# Redesigning a nanobody against an archaeal PilT domain protein

The target is a PilT protein domain protein from Archaea: MKVLLDTSLLLPTLGIEVERADKILKRLRDHELYYSDFSILECLWVVNSLKKKGKFDYDSFESGIKSILECYAKADINAEIVLKAFEIHEMGHKDIIDCLLYSTALHNNMKFASLDNELKKFVRNNNLEYIFFK

The starting nanobody, numbered sequentially along the chain: QVQLQESGGGLVQAGGSLRLSCAASGSISKRAIYDWDRQAPGKQRELVATIFSGGNTNYADSVKGRFTISRDNAKNTVYLQMNSLKPEDTAVYYCNAVRVGENLKINDYWGQGTQVTVSS

Co-folded model of the target and the binder:
């Protein structure tokens, strides 16, 4: 199936281990994996924070970015996605990037692979379509 | 809860060697980025060596070629092998672990430190 990867699931490809990511990544191996430019932006924010702490492995980052861009498919936004993301943001106190990623997956008939329990709870509590990859 | 416990410090003659250990408890040990930092009296804390989760390493110029950071995942322990010790290596050495949470926050864990004293 088509699965959009949240930022936390892209970071391990960059050499940045993320808590609780291992199990879901193993289940994703046989699926068509997608990424968003918004998740790449968030990866850069995490990388920059690690670099400021002196904890940046450039070789892993370089090989990982090339791997993502060469091996995963890109999920693009359109006006409908942006407008849906705005609507979801207006419904609650949510990170606009999370809203964009969820809306991207929804519009493209993808499952959304995410470790974000706050977003999952928000989606349930507001009777939005539950599209999270299990 | 992640806890870090340093050991292996002590008094050593210049030119000697010590091996520091950092034992990690909890679920974080092999997935974290580990550092050794040191702080000499009256000085700012400095980064000495880093081991990344994939095994790559990085060193401060002042210790390159003399110190080696390594990891034993079976024992949940990170080591700093310190050779050719100099009096200027005298400091409290701290183990630090860093991990990215699922919320993308960087979580930072510190041990209490172990004293290394190098006499001339």
């Amino acid at each position: 199936m088509k699965v959009l990867l949240d930022t936390s699931l892209l970071l391990p490809t960059l050499g940045i281990e993320v808590e609780r990511a291992d199990k879901i990544l193993k289940r994703l191996r046989d699926h068509e994996l997608y990424y968003s430019d918004f998740s790449i932006l968030e990866c850069l924010w995490v990388v920059n924070s690690l670099k400021k702490k002196g904890k940046f492995d450039y070789d892993s980052f370089e090989s990982g970015i090339k791997s993502i861009l060469e091996c995963y498919a890109k999920a693009d936004i359109n006006a409908e996605i942006v407008l849906k993301a705005f609507e979801i943001h207006e419904m609650g106190h949510k990170d606009i990037i999370d809203c964009l990623l969820y809306s991207t997956a929804l519009h493209n008939n993808m499952k959304f692979a995410s470790l974000d329990n706050e977003l999952k709870k928000f989606v349930r509590n507001n009777n939005l379509e539950y599209i999270f990859f299990k | 809860q992640v806890q870090l416990q340093e050991s292996g410090g002590g008094l050593v003659q210049a030119g000697g060697s010590l091996r520091l250990s950092c034992a990690a408890s909890g679920s974080i040990s092999k997935r974290a980025i580990y550092d050794w930092d040191r702080q000499a009296p009256g000085k700012q804390r400095e980064l000495v060596a880093t081991i990344f989760s994939g095994g790559n390493t990085n060193y401060a110029d002042s210790v390159k070629g003399r110190f080696t950071i390594s990891r034993d995942n079976a024992k949940n322990t990170v080591y700093l092998q310190m050779n050719s010790l100099k009096p200027e290596d005298t400091a409290v050495y701290y183990c630090n672990a860093v991990r990215v949470g699922e919320n993308l926050k960087i979580n930072d864990y510190w041990g209490q430190g172990t004293q290394v004293t190098v006499s001339s």

All structures and binding effects here are computed rather than measured, and they may be mistaken.

1. What does R31S/V98P/R99G/E102Q do to the starting design, our first parent? On the target, Arg31 pairs with Asp22, Val98 rests against Lys55, Arg99 lies along Glu19, and Glu102 pairs with Arg20. The variant is predicted to destabilize the complex. Its placement is too uncertain to read contacts from, but losing both salt bridges could contribute.

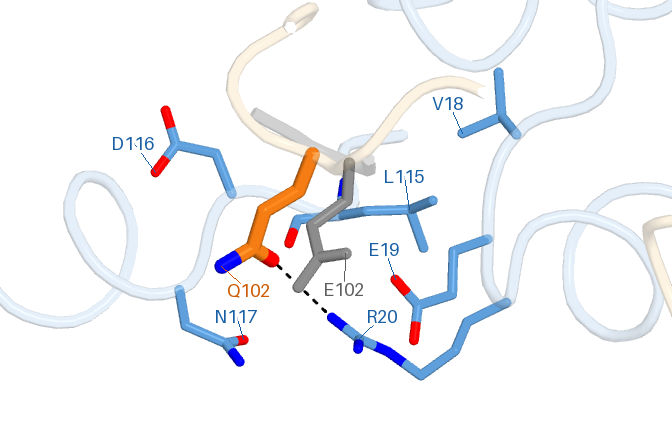
E102Q near the target's Glu19, Arg20 and Leu115, with the old side chain gray, the new one orange and target residues blue. Only one of the repeated predictions is pictured each time, with dashes for its possible hydrogen bonds; the text follows the consensus of the predictions, so the two can differ.

2. How does T50N/N56P/L104E fare? Thr50 grazes the target's Gly54, Asn56 hydrogen-bonds to its Asp57, and Leu104 nestles against its Thr7, Ser8 and Glu42. This is expected to be a much weaker binder, with no reliable pose. Proline cannot make asparagine's side-chain hydrogen bond, and Glu104 would probably be repelled by the target's Glu42.

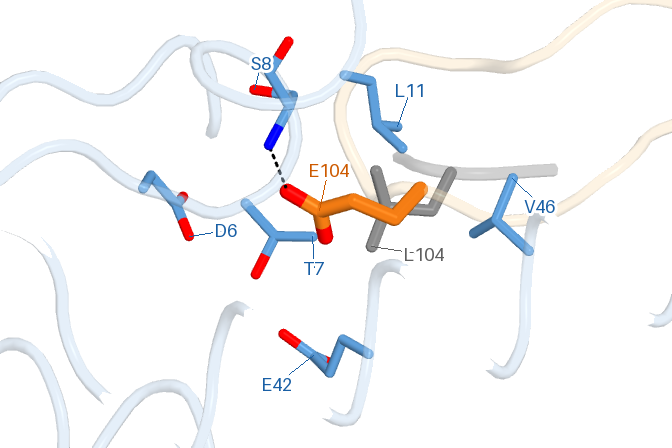
L104E beside the target's Thr7, Ser8 and Glu42.

3. What about S53N/V98I/R99Y? Ser53 hydrogen-bonds to the backbone of the target's Gly15, while Val98 and Arg99 meet its Lys55 and Glu19. The prediction is a weaker binder. No dependable structure emerges, though tyrosine removes a positive charge beside an acidic loop, and asparagine may not fit where serine does.

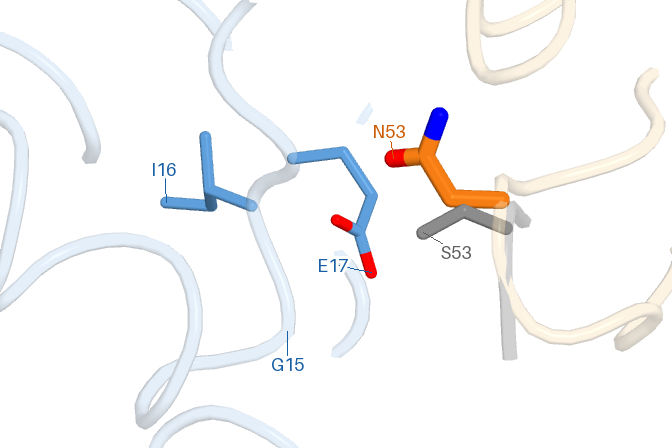
S53N beside the target's Gly15, Ile16 and Glu17.

4. What follows from I33T/R99K/G101R/E102S? Ile33 touches the target's Leu50 and Lys55. Arg99, Gly101 and Glu102 all sit near its Glu19, with Glu102 also reaching its Arg20 and Leu115. The substitutions are predicted to stabilize the complex, and this becomes the parent. Lys99 and Arg101 both form salt bridges with Glu19, Ser102 keeps the Leu115 contact, and Thr33 retains only Lys55. Replacing repulsion at Glu19 with attraction plausibly outweighs the lost Arg20 bridge.

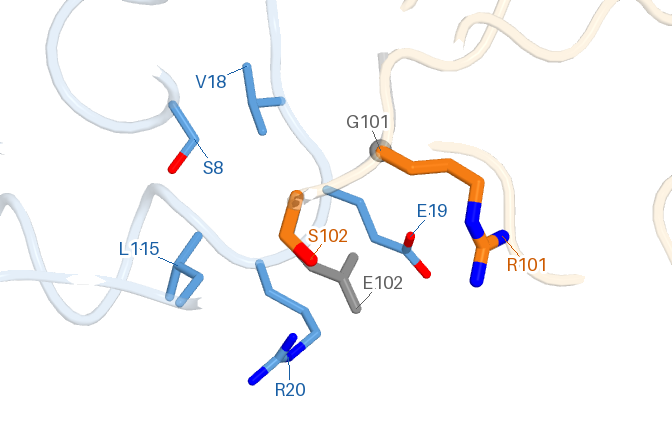
E102S and G101R near the target's Glu19, Arg20 and Leu115.

5. Where does R31N/D35W/S53D/S102L lead? Arg31 and Asp35 form salt bridges with the target's Asp22 and Lys55, Ser53 bonds to its Gly15, and Ser102 touches its Leu115. The complex is predicted to be strongly destabilized, and the pose is unresolved. Tryptophan cannot balance the charge of Lys55, and Asp53 would bring an acid close to the target's Glu17; either could hurt.

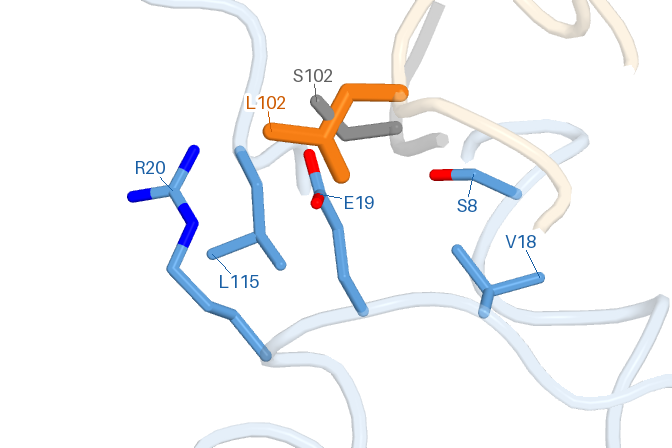
S102L near the target's Glu19, Arg20 and Leu115.

6. What is the effect of R31M/I106L? Arg31 pairs with the target's Asp22, and Ile106 lies against its Ser49, Leu50 and Lys53. We get what is expected to be a stronger binder, and a new parent. Met31 only brushes Glu17, so the Asp22 bridge appears dispensable. Leu106 keeps the same neighbors, while the binder's Lys30 and Leu47 pick up the target's Glu17 and Lys55. Leucine's shape may suit this helix better, though the pair is not tested separately.

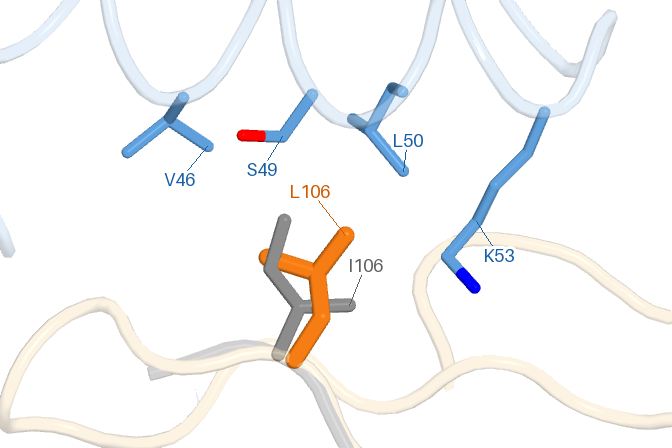
I106L against the target's Ser49, Leu50 and Lys53.

7. How does the complex respond to K30R/M31N/K99E/R101G? Lys30 and, more lightly, Met31 touch the target's Glu17; Lys99 and, more lightly, Arg101 touch its Glu19. The variant is predicted to destabilize it severely. Asn31 meets Glu17 and Gly101 stays marginal, but Arg30 has no lasting contact and Glu99 puts a negative charge beside Glu19. That repulsion is a likely culprit.

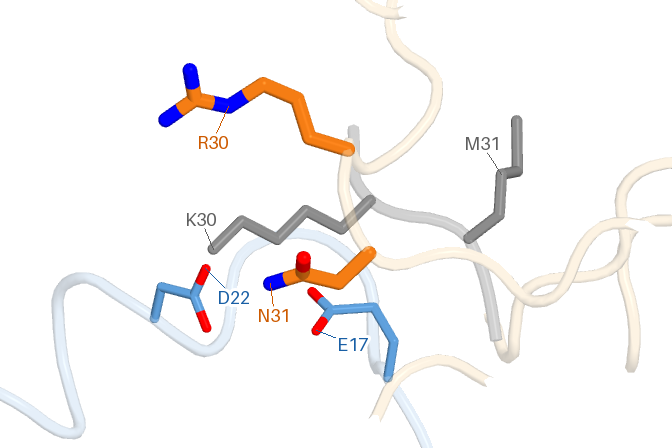
K30R and M31N near the target's Glu17 and Asp22.

8. What comes of M31N/F52N/V100N/L104N? Met31 is peripheral, but Phe52 covers the target's Lys55, Phe56 and Asp57, Val100 contacts its Ile16, Val18 and Val46, and Leu104 also reaches Val46. A far weaker binder is expected. There is no trustworthy pose, but polar asparagine is probably a poor replacement for side chains that bury nonpolar surface.

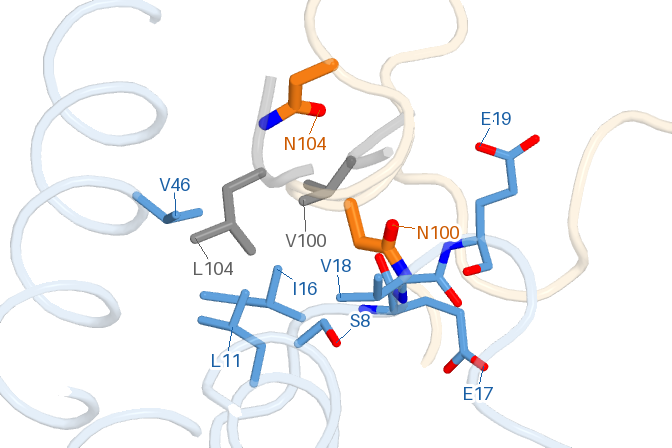
V100N and L104N, laid onto the parent's pose, near the target's Ser8, Ile16, Val18 and Val46.

9. What happens with A32P/S53T/D108S? Ala32 skims the target's Ile16 and Glu17, Ser53 bonds to its Gly15, and Asp108 pairs with its Lys53. These are predicted to destabilize the complex substantially. Pro32 remains marginal, Thr53 loses the hydrogen bond, and Ser108 makes no consistent contact. Giving up both polar anchors probably explains much of the drop.

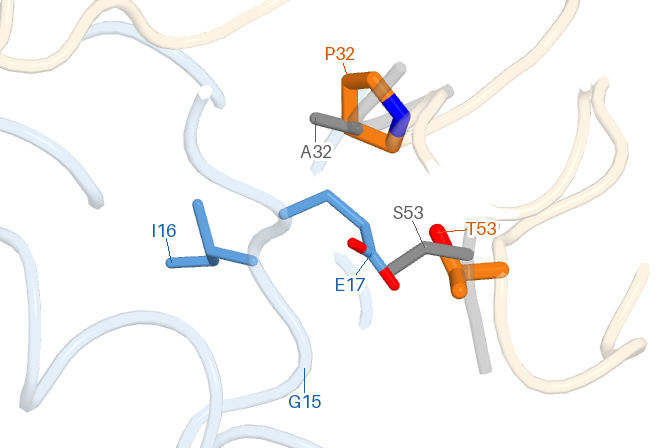
S53T and A32P beside the target's Gly15, Ile16 and Glu17.

10. And S29T/D35Y/S53T/L104E? Ser29 lies at the fringe of the target's Glu19, Asp35 pairs with its Lys55, Ser53 bonds to its Gly15, and Leu104 sits between its Thr7, Ser8, Glu42 and Val46. This is expected to be a much weaker binder, without a settled pose. Removing the acid at Lys55 and adding one beside Glu42 both look costly.

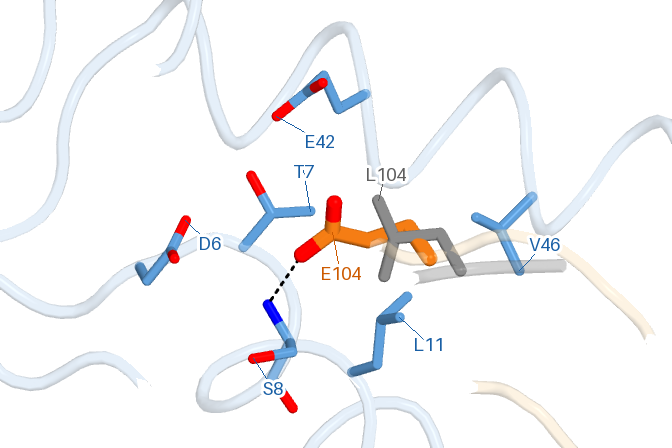
L104E among the target's Thr7, Ser8, Glu42 and Val46.

11. What does M31I/K99R/D108E bring? Met31 brushes the target's Glu17, Lys99 lies along its Glu19, and Asp108 pairs with its Lys53. Predicted stability falls sharply. Glu108 bridges both Lys53 and Lys55, and Ile31 stays peripheral, but Arg99 hardly reaches Glu19 and the binder's Ser53 loses its bond to Gly15. Longer side chains may shift the fit even when charge is preserved, though the contacts do not fully explain so large a loss.

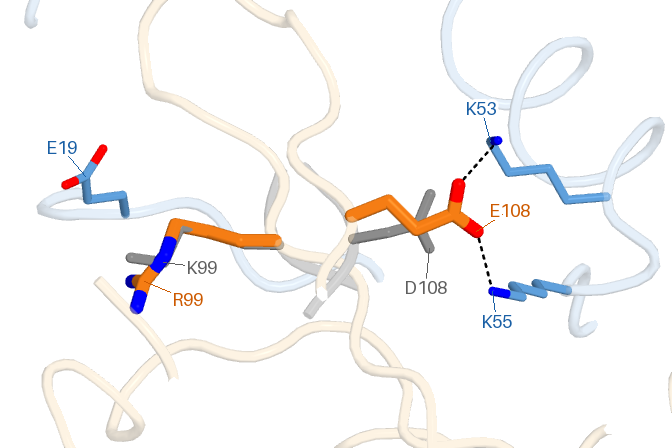
D108E and K99R with the target's Glu19, Lys53 and Lys55.

12. How does M31F/Y34L/R101G compare? Met31 grazes the target's Glu17, Tyr34 has no regular partner, and Arg101 now only skims the target's Val18 and Glu19. The variant is predicted to stabilize the complex and takes over as parent. The new side chains make little contact themselves, but the binder's Lys30 moves from Glu17 to a salt bridge with Glu19. The benefit may be indirect, through loop shape. R101G also appeared in variant 7, so it probably was not the main problem there.

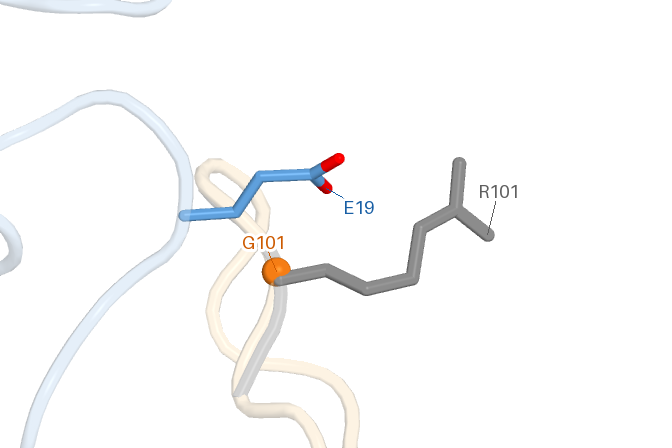
R101G near the target's Glu19.

13. What does A32V/S53K change? Ala32 lightly touches the target's Ile16 and Glu17, and Ser53 now bonds to the backbone of both its Gly15 and Glu17. The expectation is a far weaker binder. Val32 gains contact with Ile16, Glu17 and Leu50, but Lys53 makes neither hydrogen bond, and the binder's Lys30 and Lys99 lose their bridges to Glu19. The added bulk may push the acidic loop out of register.

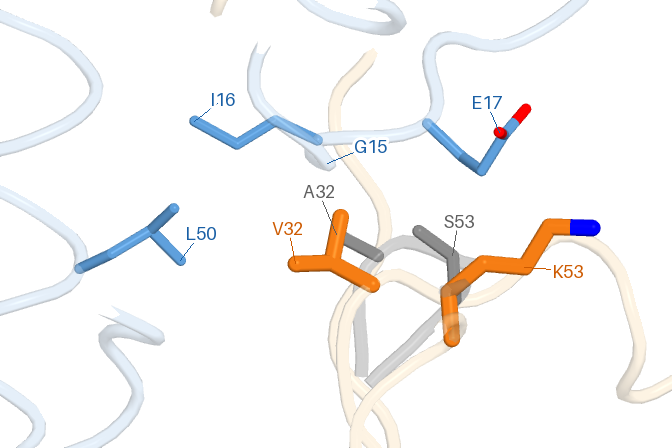
S53K and A32V with the target's Gly15, Ile16, Glu17 and Leu50.

14. How does A32F/L106I turn out? Ala32 borders the target's Ile16 and Glu17, and Leu106 lies against its Ser49, Leu50 and Lys53. The pair is predicted to destabilize the complex greatly. Ile106 keeps those neighbors, Phe32 finds no stable contact, and the binder's Lys30 trades Glu19 for Asp22. The ring may rearrange the binder's loop, and isoleucine may fit less well, as variant 6 suggested.

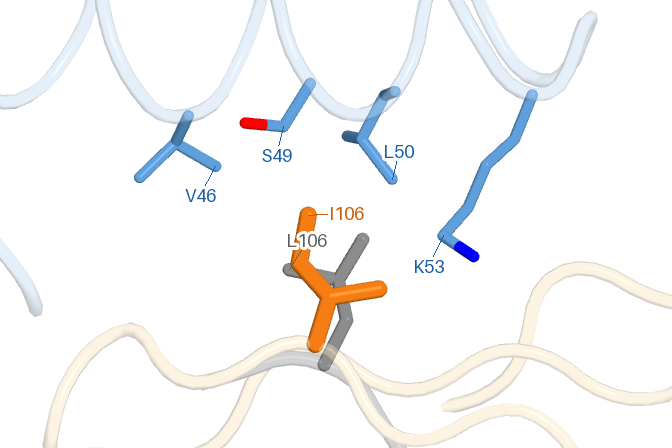
L106I against the target's Ser49, Leu50 and Lys53.

15. What is the result of F31I/N56S/S102G/L104Q? Phe31 brushes the target's Glu17, Asn56 bonds to its Asp57, Ser102 touches its Leu115, and Leu104 contacts its Thr7, Ser8, Glu42 and Val46. This is expected to be a much weaker binder. Ile31 stays marginal, Ser56 keeps the hydrogen bond with less surface contact, and Gly102 trades Leu115 for a backbone bond to Ser8. Gln104 loses Glu42, and the binder's Val100 loses Val46. Poorer nonpolar packing is a plausible cause.

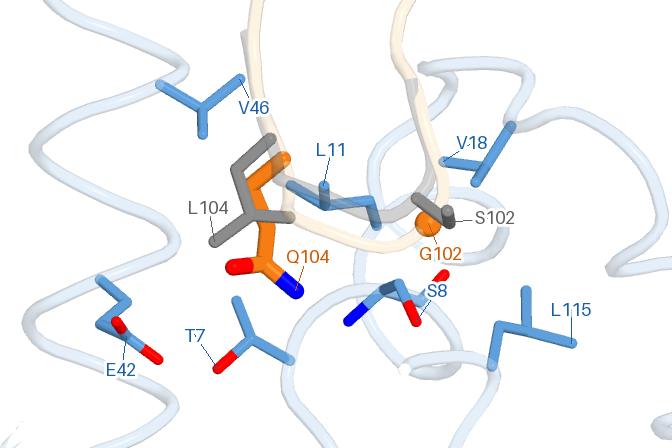
L104Q and S102G near the target's Thr7, Ser8, Glu42, Val46 and Leu115.

The best design is variant 12, which carries R31F/I33T/Y34L/R99K/E102S/I106L relative to the start. It is predicted to be a much stronger binder, with moderate confidence in the modelled interface.

Its sequence: QVQLQESGGGLVQAGGSLRLSCAASGSISKFATLDWDRQAPGKQRELVATIFSGGNTNYADSVKGRFTISRDNAKNTVYLQMNSLKPEDTAVYYCNAVKVGSNLKLNDYWGQGTQVTVSS

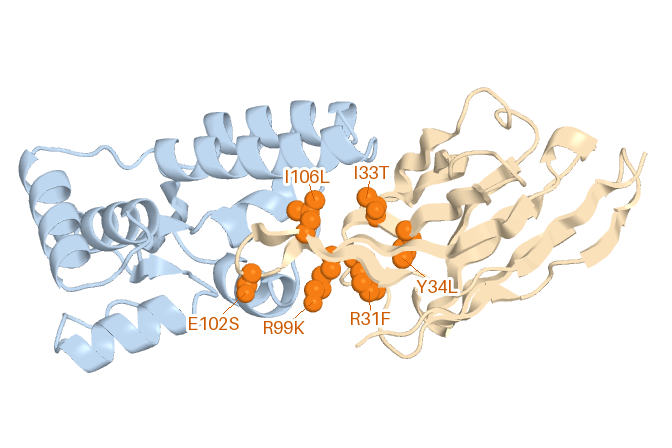
The final complex, with the target pale blue, the binder pale orange and side chains that differ from the start as orange spheres.

What does this target want? Substitutions always came in groups, so each preference is an inference. The predictions favor a nonpolar core on the binder: Val100 against the target's Ile16, Val18 and Val46, Leu104 beside its Thr7, Ser8 and Val46, Leu106 on its Leu50, and Phe52 over its Lys55 to Asp57. Around that core they favor matched charges, with the binder's Lys30 and Lys99 facing Glu19 and its Asp35 and Asp108 facing Lys55 and Lys53. Small polar residues complete the fit: the binder's Ser53 bonds to the Gly15 and Glu17 backbone, Asn56 to Asp57 and Asn96 to Lys55, while Ser102 rests on Leu115. The predictions disfavor acids near the target's Glu19 or Glu42, polar replacements in the core, aromatics in place of the binder's Asp35, and anything larger than its Ala32 or Ser53.